Researcher: The target is a hydrogenase maturation protease from unclassified Elusimicrobiota, possibly just one domain of it.

Target sequence: MNKNIVVIGAGNILLSDEGIGVHIVEELKKYESEFSGVCNISFFDTGTSYFGDMLPHNPKVNKLIIIDAVKSGQRPGDVYKLDGYKFLSSVPRSLNKLSFHDDSLLDSLKMAEFSGKLPENIVIIGIEPEKIEPGMNISKILEDKFQDYINIVVSEIKN

Starting minibinder: MKKIKIIFDKSVSEDVKELARELIKKHPNHFEKGGEVYVSQRGDEIYFIYGHRKDKITVEDAKKIVEQ

Here is the predicted structure of the unmutated complex.
Amino acid sequence: MNKNIVVIGAGNILLSDEGIGVHIVEELKKYESEFSGVCNISFFDTGTSYFGDMLPHNPKVNKLIIIDAVKSGQRPGDVYKLDGYKFLSSVPRSLNKLSFHDDSLLDSLKMAEFSGKLPENIVIIGIEPEKIEPGMNISKILEDKFQDYINIVVSEIKN
Amino acid sequence: MKKIKIIFDKSVSEDVKELARELIKKHPNHFEKGGEVYVSQRGDEIYFIYGHRKDKITVEDAKKIVEQ
């Protein structure tokens, strides 16, 4: 029985490294056939939104992976993995030291939870940006690590 | 040649329409999702809606991208 997995690449591709999640998902779509027979997987590149109707009602989604730029005060290019339910339980949000591209991630998760649409397994993969400025290209630091990000997400899909 | 249809909301000023056309023309591979790009404007912010994406950028920052 194959797991139903949704991978969301979020962030604004018009603002350099803020688009890193979208760029990763665009690349992963090229490898979609690699997952055939292992899982049922869907990739979405959402921009500044996170998700709305993208979590399928039937079949039920088993795992949700969200990839985004996350400022945490560490080094550019660093990768963080967050349990989505631990993130959802953070209240008030003003005490959260993580800064995503948009404050709506928590609200989006709460809306999905209220609707009964949250998968039991939610992983947020955050990537520390070097620069967030007008531009369609990621920074050299993130570009140099790009394959590492791909490998991390693939490992998470297979976990 | 990319076939990208651009749909402008009533809110979009004429100078912003031209700026959006230039931005999309320079980066067709990024905007080619489903064949259509919906563009709206709120003050100095421009919104691009296409495929599953929604992006926003200020007029001034959009000009900077076009200049690259």
């Amino acid at each position: 029985m194959n797991k139903n997995i949704v991978v969301i690449g979020a962030g604004n591709i018009l603002l350099s490294d803020e688009g890193i999640g979208v760029h990763i998902v665009e690349e992963l779509k090229k490898y979609e056939s690699e997952f055939s027979g292992v899982c049922n997987i869907s990739f979405f590149d959402t921009g500044t939104s996170y998700f709305g109707d993208m979590l399928p009602h039937n079949p039920k989604v088993n795992k949700l992976i969200i990839i985004d730029a996350v400022k945490s005060g560490q080094r550019p290019g660093d990768v963080y993995k967050l349990d989505g339910y631990k993130f959802l339980s953070s209240v008030p949000r003003s005490l959260n030291k993580l800064s995503f591209h948009d404050d709506s991630l928590l609200d989006s998760l709460k809306m999905a939870e209220f609707s009964g649409k949250l998968p039991e397994n939610i992983v947020i993969i955050g990537i520390e940006p070097e620069k967030i400025e007008p531009g369609m290209n990621i920074s050299k630091i993130l570009e140099d690590k790009f394959q590492d990000y791909i490998n991390i997400v693939v490992s998470e899909i297979k976990n | 040649m990319k076939k990208i249809k651009i749909i402008f909301d009533k809110s979009v000023s004429e100078d912003v329409k031209e700026l959006a056309r230039e931005l999309i023309k320079k980066h067709p591979n990024h905007f080619e999702k489903g064949g259509e790009v919906y563009v709206s404007q709120r003050g100095d912010e421009i919104y691009f809606i296409y495929g599953h994406r929604k992006d926003k950028i200020t007029v001034e920052d959009a000009k900077k991208i076009v200049e690259q």

Modeller: Every structure here is computed, and the binding outcomes are judged from those predicted interfaces, with nothing measured.

Researcher: Is L23F+F31Y expected to increase the binder's affinity for the target?

Modeller: No, a large decrease is expected. The binder's L23, in helix 1, and F31, in helix 2, only graze target L14, and the variant has no reliable pose. Larger side chains may crowd the binder's own fold. The starting design remains the template, the best so far and the base for the next edit.

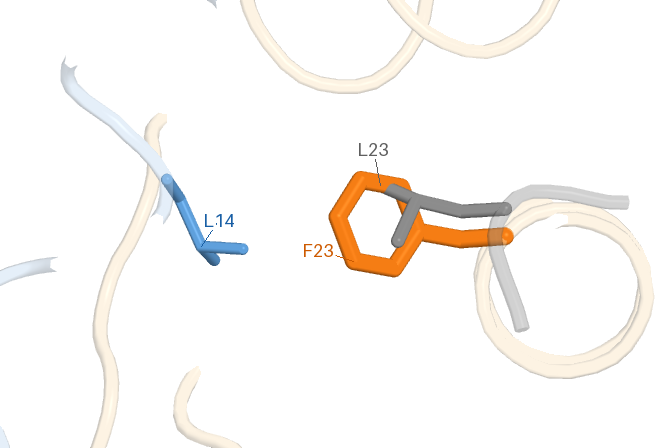
L23F beside target L14, with the old side chain gray, the new one orange and target residues blue. The close-ups each come from a single predicted structure, whose polar contacts are dashed; the discussion ignores those that don't recur across predictions.

Researcher: Does the I57L variant bind more tightly or more loosely than the template?

Modeller: More loosely, by prediction. The binder's I57, in strand 4, rests against target L14, while with leucine the complex cannot be placed with confidence. Both are hydrophobic, so shape probably matters: isoleucine branches nearer the backbone and suits strands better. I57 stays.

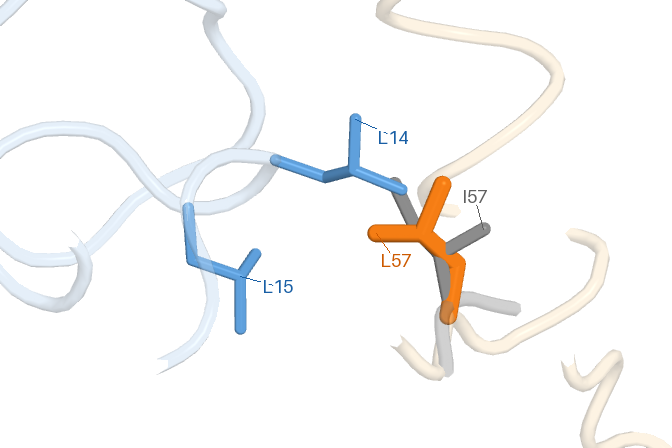
I57L with target L14 and L15.

Researcher: Does E45M help or hurt?

Modeller: It helps predicted binding, and this variant becomes the template. Neither glutamate nor methionine at this position in binder strand 3 keeps a steady hold on the target. The binder's R53 shifts its packing from target D45 to I13, but the contacts don't really explain the gain.

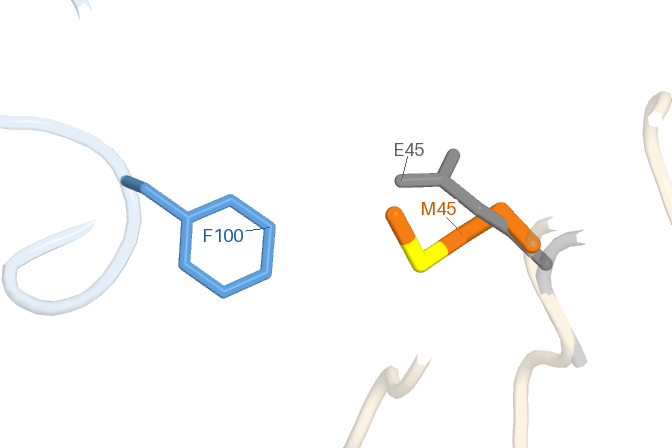
E45M with target F100.

Researcher: What's the verdict on M45I+D61S?

Modeller: Unfavourable, with weaker predicted binding, so neither edit is kept. Binder position 45 still has no lasting target contact, and S61 in helix 3 lies against target P134 just as aspartate does. The binder's R53 packs on target D45 again. Nothing here shows which edit is costly.

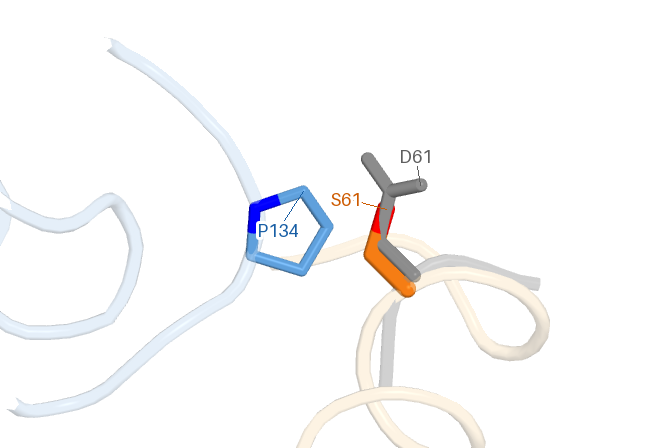
D61S with target P134.

Researcher: Does H27M+D61M do anything to binding at all?

Modeller: Yes, it greatly weakens predicted binding. In the template, the binder's loop residue H27 sits against target M136, and its D61 against target P134. With two methionines no dependable pose emerges, so hydrophobic side chains are not automatically a fit for these nonpolar partners. Both edits are dropped.

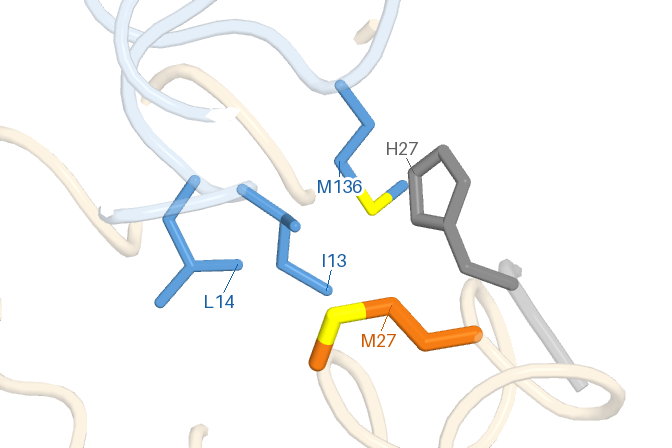
H27M with target I13, L14 and M136.

Researcher: True or false: H52Y+D55N makes this a weaker binder.

Modeller: False, it is predicted to be stronger, and both edits enter the template. The binder's loop residue H52 packs against target F44 and M54. Tyrosine keeps those, extends to target D45 and T46, hydrogen bonds to K29 and D45, and makes a backbone hydrogen bond with S49. Its ring and hydroxyl seem suited to a nonpolar patch with a charged rim.

In binder strand 4, N55 keeps aspartate's contact with target L14, touches N12 and hydrogen bonds to the I13 backbone. An amide can donate a hydrogen bond, which a charged aspartate cannot. The gain comes despite binder R53 losing its salt bridge to target E26, and the credit can't be divided between the edits.

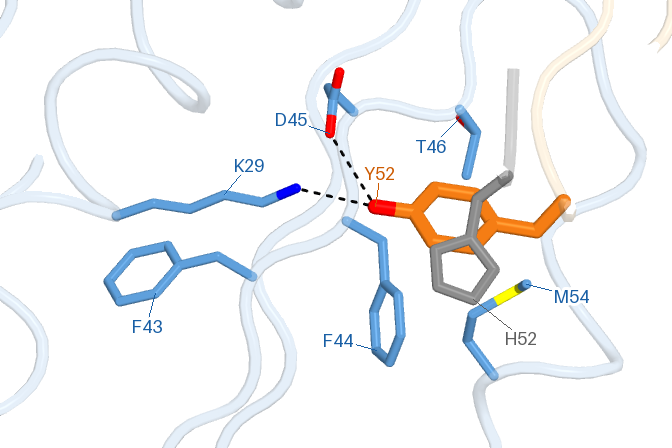
H52Y with target K29, F44, D45, T46 and M54.

Researcher: Is L23F+K64Q expected to raise affinity?

Modeller: No, a steep drop is expected, and the template stands. The binder's L23 skims target L14 and its K64, in helix 3, leans on target P134, but the variant yields no trustworthy pose. L23F is now common to two such results, which makes it suspect without isolating it.

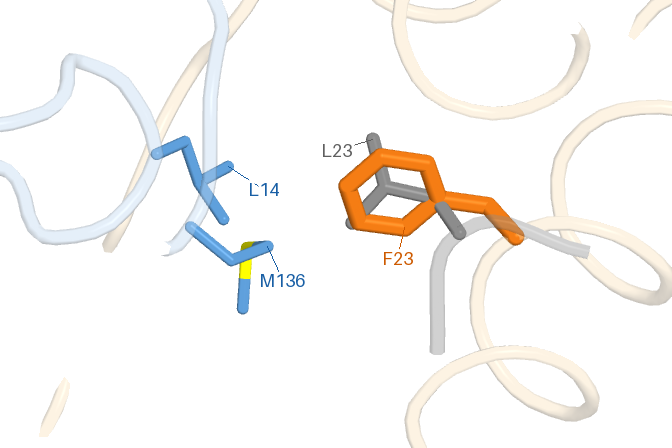
L23F with target L14 and M136.

Researcher: Is binding tighter or looser with R53Q?

Modeller: Looser in the prediction, so arginine stays. R53, in binder strand 4, forms a salt bridge with target D45, although it sits near the like charge of target K29. Glutamine makes a neutral hydrogen bond to D45 and touches target T46 and G47, while binder Y52 loses its hydrogen bonds to K29 and D45. The salt bridge may be worth the nearby repulsion, partly by steadying Y52.

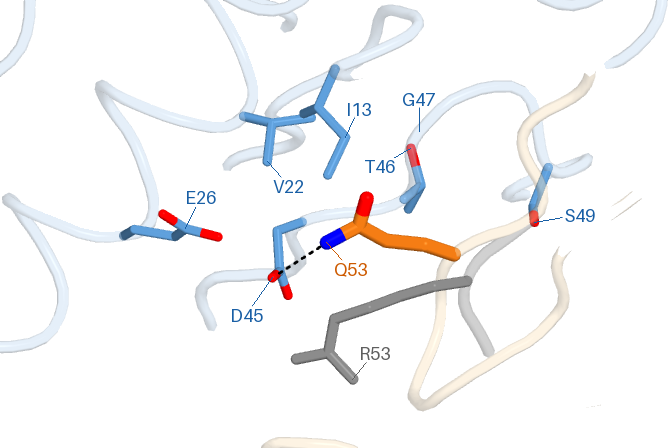
R53Q with target E26, D45, T46 and G47.

Researcher: Does K54Y help or hurt?

Modeller: It hurts predicted binding badly and is set aside. The binder's K54, in strand 4, pairs backbone to backbone with target T46 and T48, and has a backbone hydrogen bond with S49. Tyrosine retains the T48 pairing and packing against S49, but loses the bonds to T46 and S49. Binder Y52 also loses its bonds to target K29 and D45. A bulky ring may fit poorly along this polar loop.

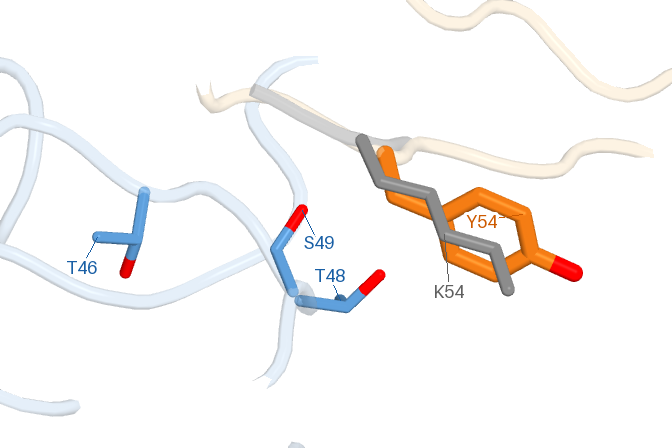
K54Y with target T46, T48 and S49.

Researcher: What's the verdict on H27Y+K56E?

Modeller: Favourable: predicted binding improves, and the pair joins the template. Binder Y27 keeps histidine's contact with target M136 and also reaches L14, plausibly covering more of that nonpolar surface, though binder I65 leaves L14. In binder strand 4, E56 gives up lysine's salt bridge with target D102, keeps the backbone hydrogen bond with N12, and both packs against and hydrogen bonds to T48. Either edit could carry the gain.

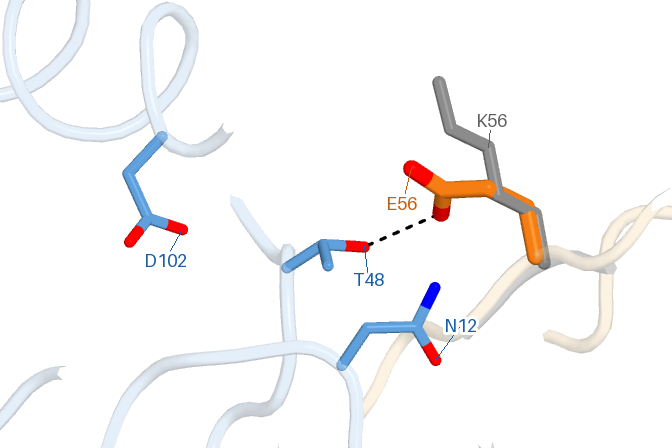
K56E with target N12, T48 and D102.

Researcher: Does R53Q+K54L affect binding at all?

Modeller: Yes, predicted binding is much weaker, and neither edit carries forward. Binder Q53 trades the salt bridge with target D45 for a hydrogen bond. Binder L54 preserves the backbone pairing but no longer packs on target T48. Both tyrosines suffer too: binder Y27 comes off target L14, and Y52 loses its bonds to target K29 and D45.

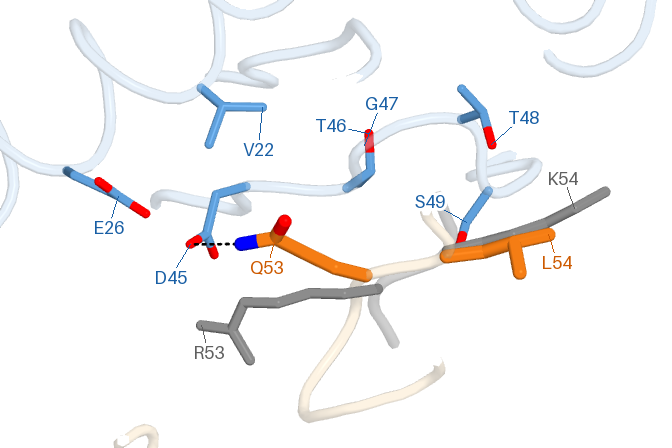
K54L and R53Q with target D45, T46, T48 and S49.

Researcher: True or false: Y52F+R53Q weakens binding.

Modeller: True, predicted binding falls sharply, so the template holds. Binder F52 still lies against target F44 and M54, but without a hydroxyl it cannot hydrogen bond to K29 or D45, and it stops packing on D45 and T46. Binder Q53 again forfeits the salt bridge. The hydroxyl looks useful, but R53Q is unfavourable by itself, which leaves the share of Y52F uncertain.

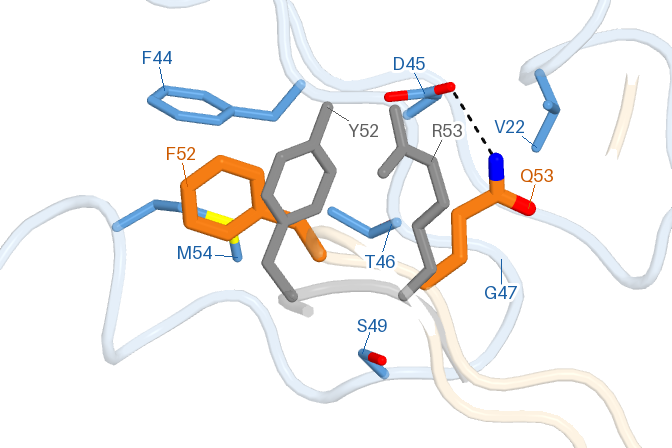
Y52F and R53Q with target F44, D45, T46 and M54.

Researcher: Is A62L expected to increase affinity?

Modeller: No, a large loss is expected, and alanine stays. Position 62, in binder helix 3, makes no steady target contact with either side chain. Yet binder Y27 loses target L14, and Y52 its bonds to target K29 and D45, while binder K33 comes near both of those charges. Leucine may disturb the binder's internal packing and shift how it sits.

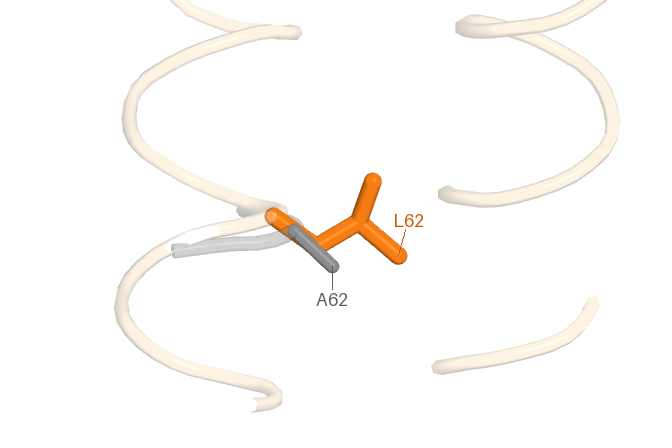
A62L, with no target residue close enough to be drawn.

Researcher: Does K54L alone bind more tightly or more loosely?

Modeller: More loosely, as modelled, so it isn't kept. Binder L54 maintains the backbone pairing with target T46 and T48 but loses lysine's packing on T48, and binder Y52 loses its backbone hydrogen bond with target S49. The side chain seems to matter even where the hydrogen bonds run through the backbone.

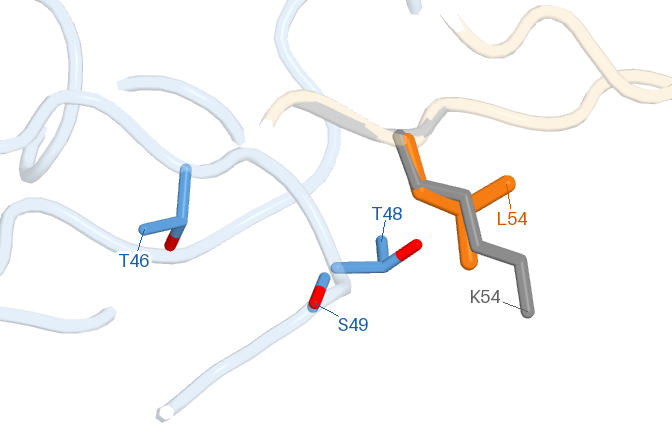
K54L with target T46, T48 and S49.

Researcher: Does F48Y+K54Y help or hurt?

Modeller: It hurts predicted binding considerably, and both edits are discarded. Y48, in binder strand 3, meets target L14 as phenylalanine does. Binder Y54 keeps the backbone pairing this time but loses lysine's packing on target T48. Binder Y27 loses target L14, and Y52 its bonds to target K29 and D45. K54Y alone is already very costly, so this says little about F48Y.

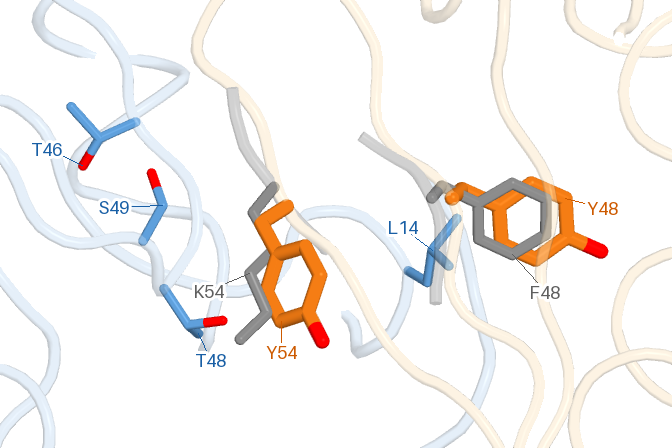
K54Y and F48Y with target L14, T46, T48 and S49.

Researcher: What's the verdict on K54E?

Modeller: Strongly unfavourable in the prediction, so lysine stays. Binder E54 still pairs with the target backbone but gives up packing on T48. Binder R53 gains a salt bridge to target E26, while Y27 again leaves target L14 and Y52 loses its bonds to target K29 and D45. Aromatic, aliphatic and acidic replacements all trail lysine, suggesting that its flexible chain, its positive charge or both suit this spot.

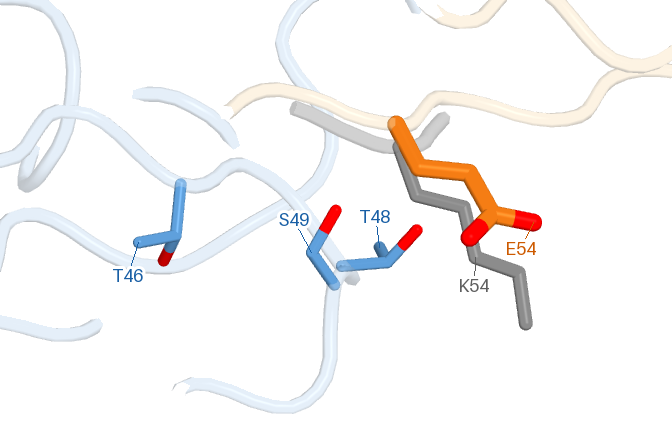
K54E with target T46, T48 and S49.

Researcher: Does N55G do anything to binding?

Modeller: Yes, it weakens predicted binding severely and is not adopted. Binder N55 hydrogen bonds to the backbone of target I13 and rests on L14, whereas the glycine variant has no reliable pose. Removing the side chain probably costs those contacts and may loosen strand 4.

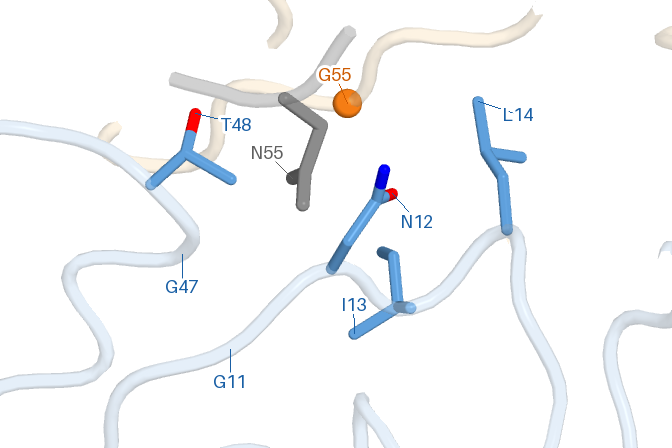
N55G with target N12, I13, L14 and T48.

Researcher: True or false: R53Y+E56D makes the binder weaker.

Modeller: True, it is predicted to be far weaker, and the template is unchanged. Binder Y53 packs against target I13, V22 and D45, but a hydrogen bond replaces the salt bridge to D45. The shorter binder D56 hydrogen bonds to target N12 and loses glutamate's hold on T48. Binder Y27's contact with target L14 and Y52's bonds to target K29 and D45 go too. Either edit could be responsible.

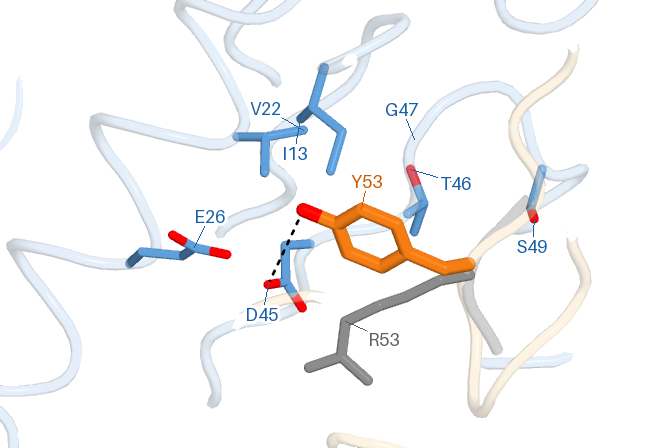
R53Y with target I13, V22, D45 and T46.

Researcher: Is H30Y+R53Q expected to increase affinity?

Modeller: No, a large decrease is expected, so neither is kept. H30, in binder helix 2, packs on target I13 and M136 and hydrogen bonds to E26. Tyrosine keeps the packing and adds target H23, but loses that bond. Binder Q53 packs on target D45 and T46 with no salt bridge, and Y27 and Y52 suffer the same losses as before. H30Y has no variant of its own, so its part is unclear.

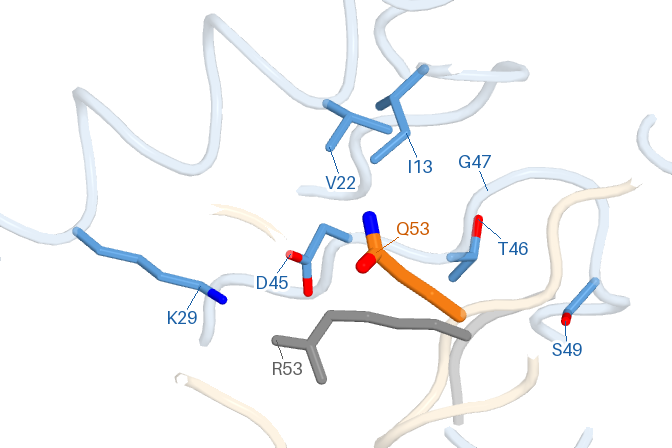
R53Q with target I13, K29, D45 and T46.

Researcher: Which design is best overall?

Modeller: The one carrying H27Y+E45M+H52Y+D55N+K56E. It has a confidently modelled interface and is predicted to bind far better than the starting design.

Final sequence: MKKIKIIFDKSVSEDVKELARELIKKYPNHFEKGGEVYVSQRGDMIYFIYGYRKNEITVEDAKKIVEQ

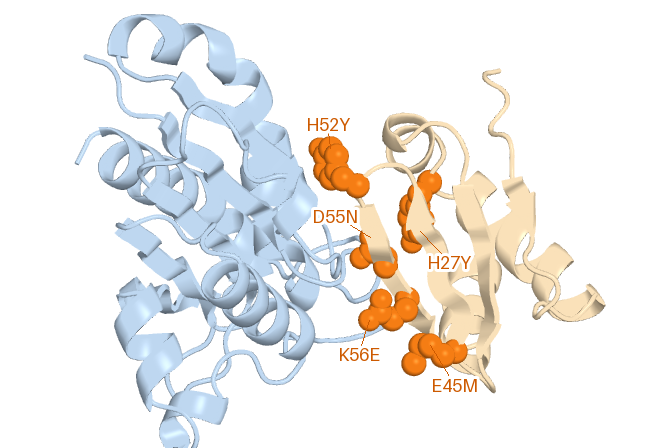
The whole final complex, with the target pale blue, the binder pale orange and the side chains that differ from the start as orange spheres.

Researcher: What does this target want from a binder?

Modeller: The predictions favor a strand that pairs with the backbone of target T46 and T48, with lysine at binder position 54. Just before it, they favor Y52, spanning target F44 and M54 and hydrogen bonding to K29 and D45, and R53, forming a salt bridge with D45. After it, they favor an amide at binder 55 for the target I13 backbone, and a glutamate at 56 long enough to reach target T48.

The nonpolar surface of target I13, L14 and M136 is covered by binder Y27, H30, F48 and the branched I57. Binder helix 3 lies against target P134, and H30 and K33 engage target E26. Methionine is favored at binder 45, for reasons the contacts don't reveal. The edits at 27, 52, 55 and 56 arrive in pairs, so their individual worth is less certain.

The predictions argue against replacing binder R53 or K54, against glycine at 55 and leucine at 57, and against extra bulk at 62 and probably 23. Many of the weaker variants lose Y52's hydrogen bonds or Y27's contact with target L14, so new contacts that come at their expense look like a poor trade.